The binder covers a largely helical surface on a DUF962 domain-containing protein from Myxococcota. One part of this surface is hydrophobic and has an arginine on a neighbouring loop, while another mixes tryptophans with arginines.

Target sequence: MTSSDDLYAATSFGEFWEHYQKLHANPRVRAAHAVATAAGLGLFFLAIKRRALALALAAPLVDHAIAQGSHRYFDGATTRPLRRPWWHARAEWRLFRETLRDAEYRLHDKL

Starting binder sequence: MLLNTTISTTFATLAKNTDDPRDKVLYTMGAILFATFAKFEYEDVEDETAGLPPEERERRRRAAA

The predicted pose of the binder on its target:
């Protein structure tokens, strides 16, 4: 059983990632995090198109809100991104890539 | 890694070539962001190859570049 205490007690990113994966095992939470990452990137590119710095600053806030909402709604898990902000960013990017890879495999299986 | 590095370099070039301070800030942010993504991917490859012989690790690094 993985808790947020185990996550932030990690002494290496490898250990952090192991706990991060377990904390995000719920498929709906994983999908919501992928949406959060895509929304943040989408807002950043919109900020470039509209030349609006405020949208670029809003991007991480929207990402965070979607990600935290997914925990509150689907699994009740707690995360504290400011405890390990670099490792959280790295883990979120890795989770996004894996979620896309998993979606690709599922589409291939159905075809 | 290659895609993110290319995007980062493109943003850096756009930032250098624009006179608009707002575009310069946004393009610089994009360059940093995608360089960070490339760094994360490089670090993930390094972790994935931990414990492999040095020759195999080097081969994997070249393939990932």
């Amino acid at each position: 059983m993985t808790s947020s205490d185990d996550l932030y007690a990690a002494t290496s990113f490898g250990e952090f990632w192991e706990h991060y994966q377990k904390l995000h095992a719920n498929p709906r939470v994983r999908a919501a995090h992928a949406v959060a990452t895509a929304a943040g990137l989408g807002l950043f590119f919109l900020a470039i198109k509209r030349r609006a710095l405020a949208l670029a600053l809003a991007a991480p806030l929207v990402d965070h809100a979607i990600a935290q909402g997914s925990h509150r709604y689907f699994d009740g898990a707690t995360t504290r991104p400011l405890r390990r902000p670099w490792w959280h960013a790295r883990a979120e990017w890795r989770l996004f890539r894996e979620t896309l890879r998993d979606a690709e495999y599922r589409l291939h299986d159905k075809l | 890694m290659l895609l993110n590095t290319t995007i980062s370099t493109t943003f850096a070039t756009l930032a250098k070539n624009t006179d608009d301070p707002r575009d310069k800030v946004l393009y610089t942010m994009g360059a940093i962001l995608f360089a960070t993504f490339a760094k994360f991917e490089y670090e993930d490859v390094e972790d994935e190859t931990a414990g492999l012989p040095p020759e195999e690790r080097e081969r994997r690094r070249r393939a990932a570049a």

The binder's second helix makes most of the contacts, running from the target's Arg51, past Ile48 and Phe44, to Trp86, Trp93 and the nearby Arg90, Arg94 and Arg97. All structures and effects on binding described here are computed, not measured. Each design is built on and compared with the incumbent, the best design so far.

What does T9L/F37L/K39V/D47E do to the starting binder? Its Thr9 has no steady target contact, Phe37 packs against the target's Leu41 and Trp93, Lys39 grazes Trp86, and Asp47 forms a salt bridge with Arg90.

Result: Predicted binding is about the same, and the starting binder remains the incumbent. Binder Leu37 keeps target Trp93 but loses Leu41, and binder Glu41 slips off target Arg97. Meanwhile, Val39 settles against target Trp86, and the longer Glu47 reaches target Arg94 as well as Arg90. Gains and losses may cancel.

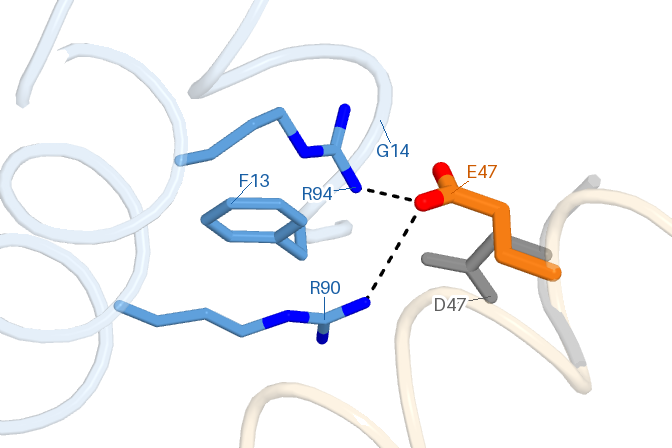
D47E beside the target's Phe13, Gly14, Arg90 and Arg94, with the old side chain gray, the new one orange and target residues blue. Only one of the repeated predictions is pictured each time, with dashes for its possible hydrogen bonds; the text counts only contacts that most of the models share.

Binder Glu43 lies against target Arg90, making a salt bridge and a backbone hydrogen bond. What happens when E43Q removes its charge?

Result: The prediction hardly moves, and the mutation is not kept. Gln43 still rests against the arginine and hydrogen-bonds to it, so a neutral polar side chain seems sufficient.

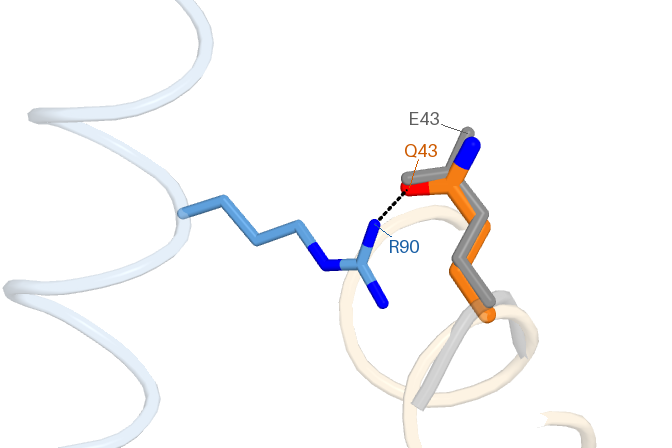
E43Q beside the target's Arg90.

Binder Arg22 leans on target Arg51 and hydrogen-bonds to its backbone. How does R22I fare?

Result: It ties with the incumbent in silico and is set aside. Ile22 keeps the packing without the hydrogen bond, suggesting that the bond adds little.

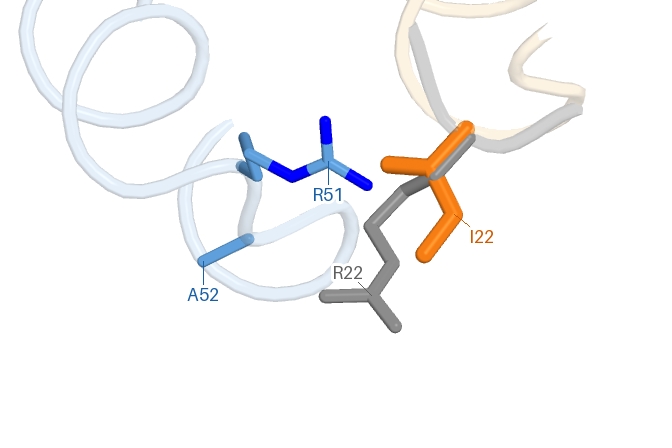
R22I near the target's Arg51 and Ala52.

What about R22A/D23N/L33K/D44P? Binder Arg22 and Asp23 engage target Arg51, the latter through a salt bridge. Leu33 lies on target Phe44, and Asp44 pairs with target Arg90, Arg94 and Arg97.

Result: The set is predicted to impair binding severely, and no reliable binding arrangement emerges. Proline removes a well-placed acid and may distort the helix, while lysine brings charge to a hydrophobic patch. Either could be responsible, as could the changes near target Arg51.

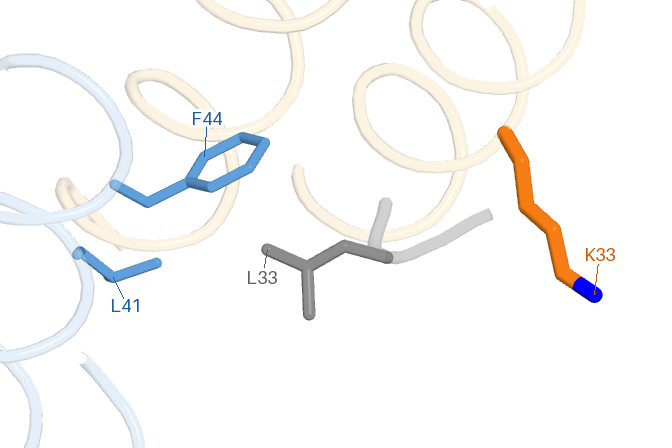
L33K, overlaid on the incumbent's pose, with the target's Leu41 and Phe44.

Binder Val45 sits in the second helix without a steady target contact. What is the effect of V45Y?

Result: Predicted affinity is essentially unchanged, and valine stays. The tyrosine finds no lasting partner on the target either.

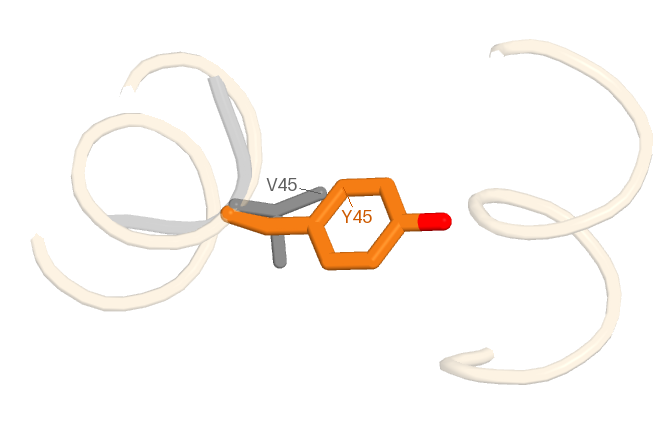
V45Y, with no target residue close enough to draw.

How does F37W/E43Q/D47E/E48D compare? Binder Phe37 touches target Leu41 and Trp93, Glu43 and Asp47 pair with target Arg90, and Glu48 has no steady partner.

Result: This design comes out ahead in the prediction and becomes the incumbent. Trp37 keeps both hydrophobic partners, Gln43 rests on target Arg90, Glu47 retains its salt bridge, and Asp48 gains one with target Arg94. Elsewhere, binder Arg22 lets go of target Arg51, and Leu33 of target Phe44. The larger ring and the new salt bridge are plausible contributors, since E43Q alone made no difference, but neither is tested separately.

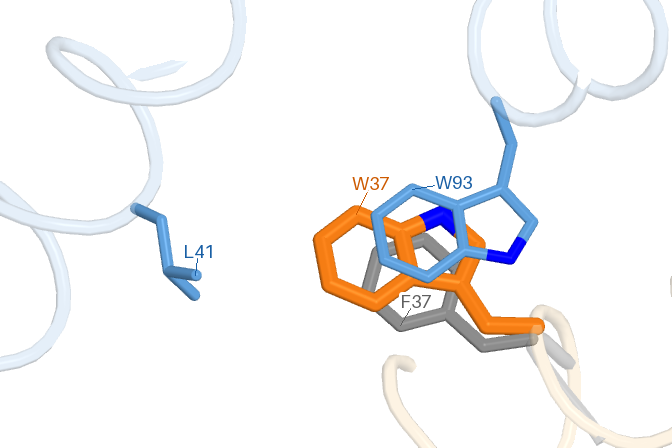
F37W with the target's Leu41 and Trp93.

Binder Asp23 now packs against target Arg51 as well as pairing with its charge. What does D23T do?

Result: It draws level in the prediction, so aspartate stays. Thr23 hydrogen-bonds to the arginine, and binder Arg22 regains its contacts there, although binder Asp20 loses its salt bridge. This edge of the interface seems able to rearrange at little cost.

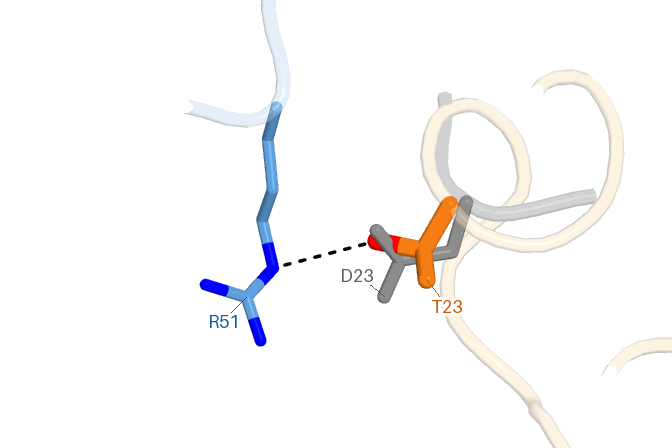
D23T beside the target's Arg51.

What follows from N4Y/D23V/L26A/F40L? Binder Asn4 brushes target Trp93, and Asp23 pairs with target Arg51. Leu26 nestles among the target's Ala47, Ile48, Arg51 and Leu53, and Phe40 among its Trp86, Ala89, Arg90 and Trp93.

Result: The design underperforms badly in silico, with no dependable placement on the target. Shrinking both Leu26 and Phe40 probably leaves gaps in their hydrophobic contacts, though the other mutations may share the blame.

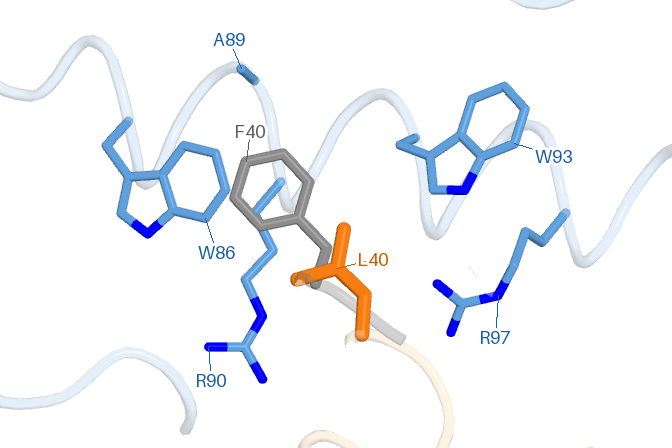
F40L amid the target's Trp86, Ala89, Arg90, Trp93 and Arg97.

Binder Glu58, in the third helix, makes no lasting contact with the target. Does E58A matter?

Result: No real effect on binding is predicted, and the incumbent stands. Ala58 likewise stays off the interface.

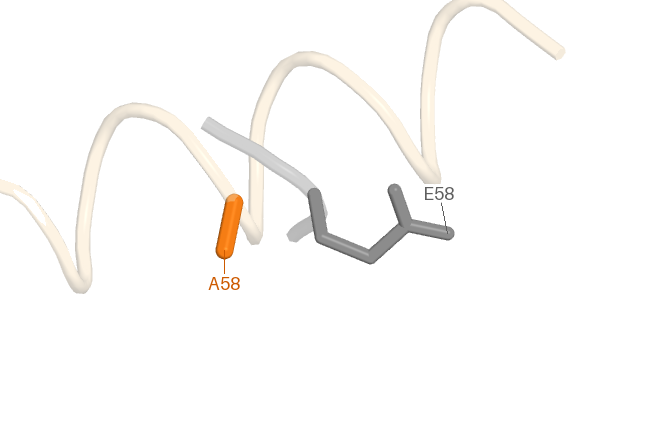
E58A, with no target residue within drawing range.

How does L26A/F40M/D44N/E47D perform? Binder Leu26 sits by target Ile48 and Leu53, and Phe40 by target Trp86 and Trp93. Asp44 pairs with target Arg90, Arg94 and Arg97, and Glu47 with Arg90.

Result: These mutations are expected to reduce affinity sharply, and the binder's position becomes uncertain. E47D merely restores the starting residue. The likelier causes are lost bulk at 26, the lost ring at 40 and the lost charge at 44, which cannot be separated here.

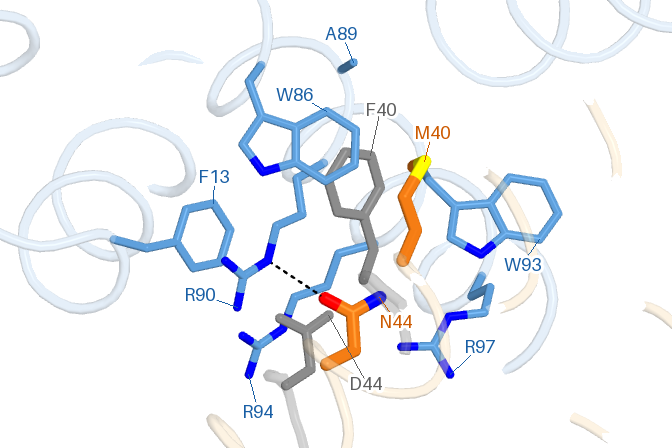
F40M and D44N with target residues including Trp86, Arg90, Trp93, Arg94 and Arg97.

The binder ends in Ala65, a loop residue with no steady target contact. What does A65L bring?

Result: It is predicted to improve binding and is carried into the new incumbent. Leu65 has no steady contact either, so the interface does not explain the gain.

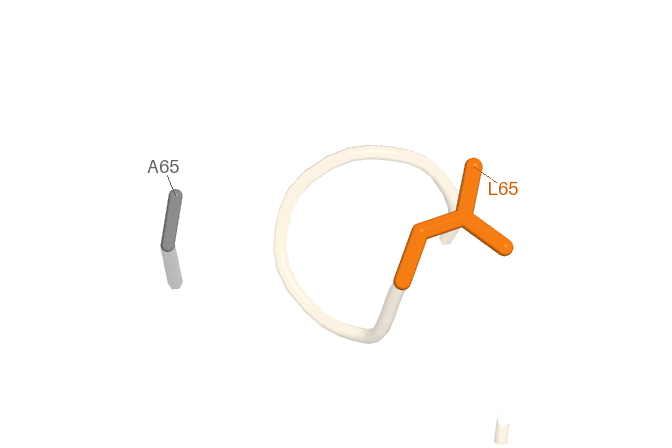
A65L, with the old binder overlaid on the new pose and no target residue near enough to draw.

What happens with R22M/L26T/E41D/D44E? Binder Arg22 lies near the like charge of target Arg51, and Leu26 fills the patch beside it. Glu41 hydrogen-bonds to target Trp93 and rests on Arg97, while Asp44 pairs with the target's arginine cluster.

Result: The design falls far behind in the prediction, yielding no trustworthy pose. Both acids keep their charge but change their reach, which may misplace them, and threonine is smaller and more polar than leucine. Position 22 is a weaker suspect, having tolerated isoleucine.

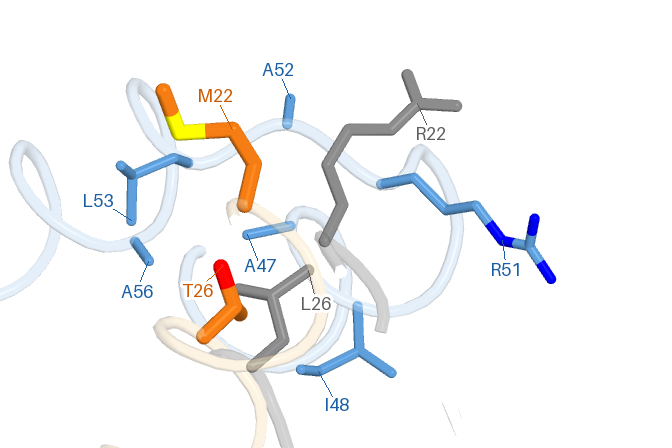
L26T and R22M near the target's Ala47, Ile48, Arg51, Ala52, Leu53 and Ala56.

How does V25I/Y27M/E41R/D48H fare? Binder Val25 and Tyr27 just reach target Leu53 and Ile48, respectively. Glu41 contacts target Trp93 and Arg97, and Asp48 pairs with target Arg94.

Result: The combination is expected to hurt greatly, and the model cannot place the binder with confidence. Removing acids and adding an arginine opposite a positive surface probably turns attraction into repulsion, although no mutation is isolated.

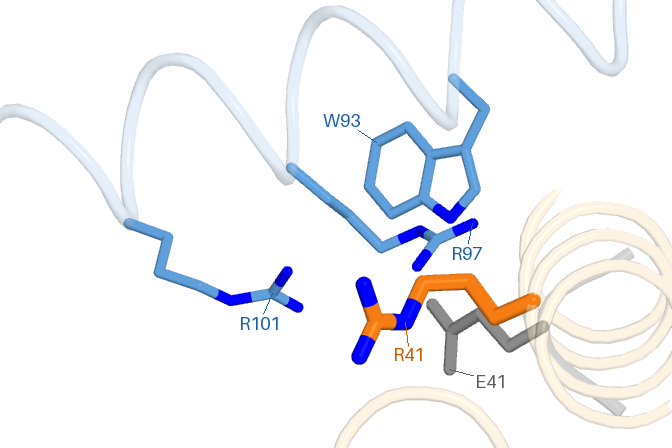
E41R, overlaid on the incumbent's pose, with the target's Trp93, Arg97 and Arg101.

Binder Glu47 forms a salt bridge with target Arg90. What if E47Y puts an aromatic ring there?

Result: It underperforms in silico and is dropped. Tyr47 lies against target Gly14, and the salt bridge is gone. Binder Arg22 gains packing on target Arg51 and Gln43 a backbone hydrogen bond with target Arg90, but these apparently do not make up for the acid.

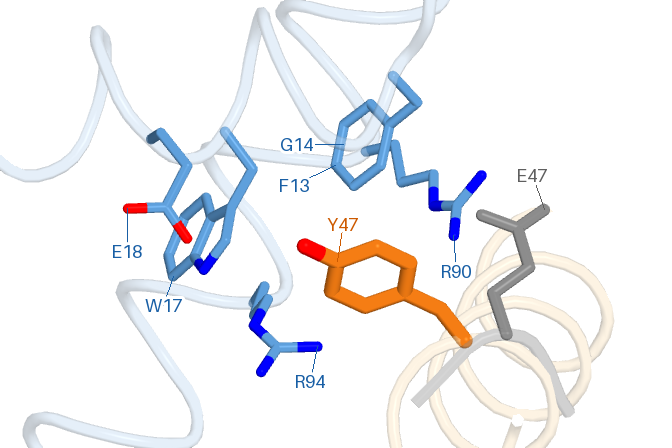
E47Y near the target's Phe13, Gly14, Trp17, Glu18, Arg90 and Arg94.

Binder Asp20, in a loop, pairs with target Arg51. What is the outcome of D20I?

Result: Predicted binding holds steady, and the incumbent is retained. Ile20 makes no lasting contact, and binder Leu26 loses target Ala47 and Ile48. However, binder Arg22 re-engages target Arg51 and Phe11 gains target Phe44. The salt bridge appears dispensable, perhaps because other contacts adjust.

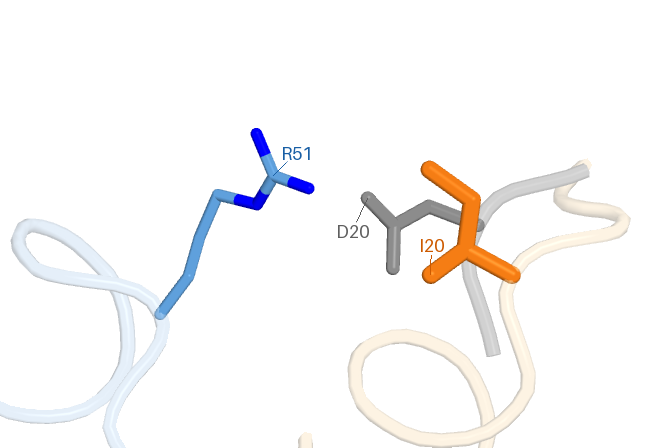
D20I near the target's Arg51.

Binder Gly30 only skims target Phe44. How does G30W change things?

Result: It is predicted to impair binding heavily. Trp30 packs against the target's Leu41, Phe44, Phe45 and Ile48 and hydrogen-bonds to the backbone of Phe44. Binder Arg22 and Tyr27 also gain contacts, but Phe11 and Phe34 both lose target Phe45. The bulky ring probably wedges into a close fit, disrupting packing worth more than it adds.

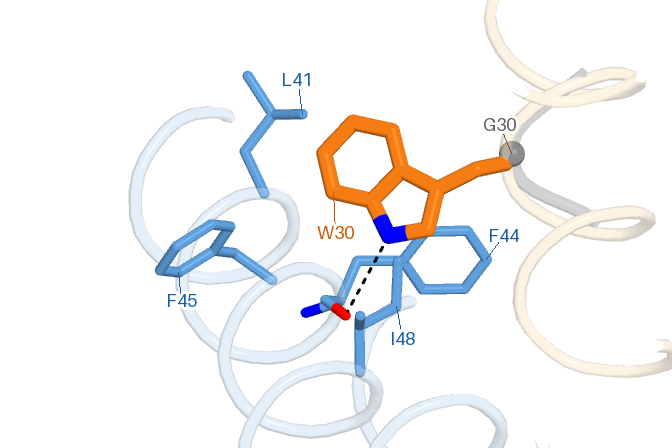
G30W with the target's Leu41, Phe44, Phe45 and Ile48.

Binder Thr5, in the first helix, has no steady target contact. What does T5I do?

Result: The mutation is expected to enhance affinity and is kept. Ile5 makes no steady contact either, so the contacts leave the gain unexplained.

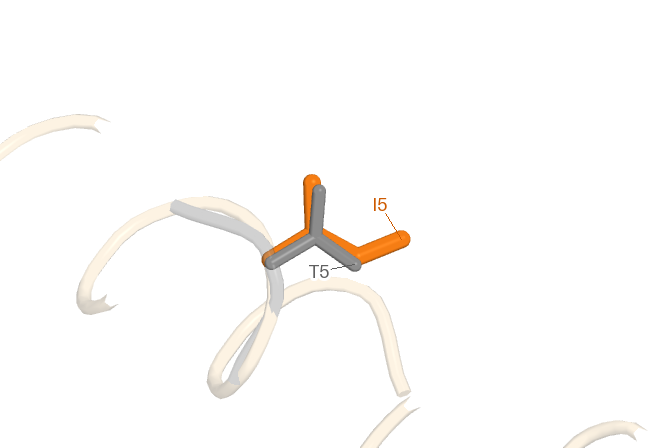
T5I, with no target residue close enough to show.

The best design overall carries T5I/F37W/E43Q/D47E/E48D/A65L. It far outperforms the starting binder in silico, and its interface is predicted with confidence.

Final binder sequence: MLLNITISTTFATLAKNTDDPRDKVLYTMGAILFATWAKFEYQDVEEDTAGLPPEERERRRRAAL

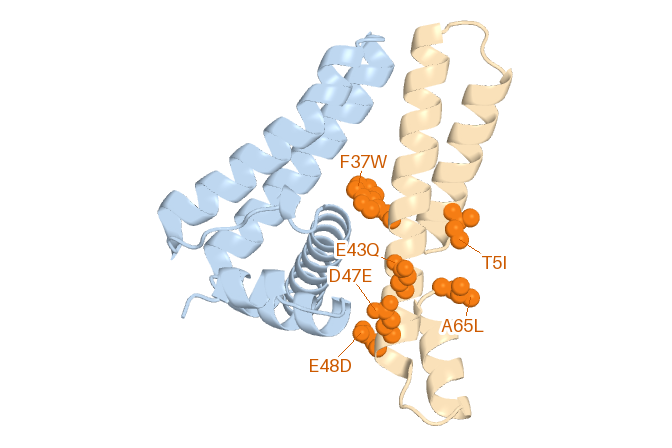
The final complex, with the target pale blue, the binder pale orange and side chains that differ from the start as orange spheres.

Against this target, the predictions favor a helix that joins close hydrophobic packing to well-placed acids. Binder Leu26 fills the patch by target Ile48 and Leu53, Met29 covers target Phe44, and Phe11 and Phe34 cover target Phe45. Further along, aromatic side chains suit binder positions 37 and 40, with Trp37 against target Leu41 and Trp93, and Phe40 against target Trp86 and Trp93. Binder Glu41 hydrogen-bonds to target Trp93, while Asp44, Glu47 and Asp48 meet the cluster of target Arg90, Arg94 and Arg97. Binder positions 20, 22, 23 and 43 each tolerate the loss of their charge, and larger hydrophobic residues at 5 and 65 are favored for reasons the contacts do not reveal.

The clearest things to avoid, each tested alone, are a bulky ring at binder Gly30 and tyrosine in place of the acid at 47. The predictions also disfavor shrinking Leu26, replacing Phe40, altering Glu41 or Asp44, and bringing positive charge to the target's arginine cluster or hydrophobic patch, though that evidence comes only from combined mutations.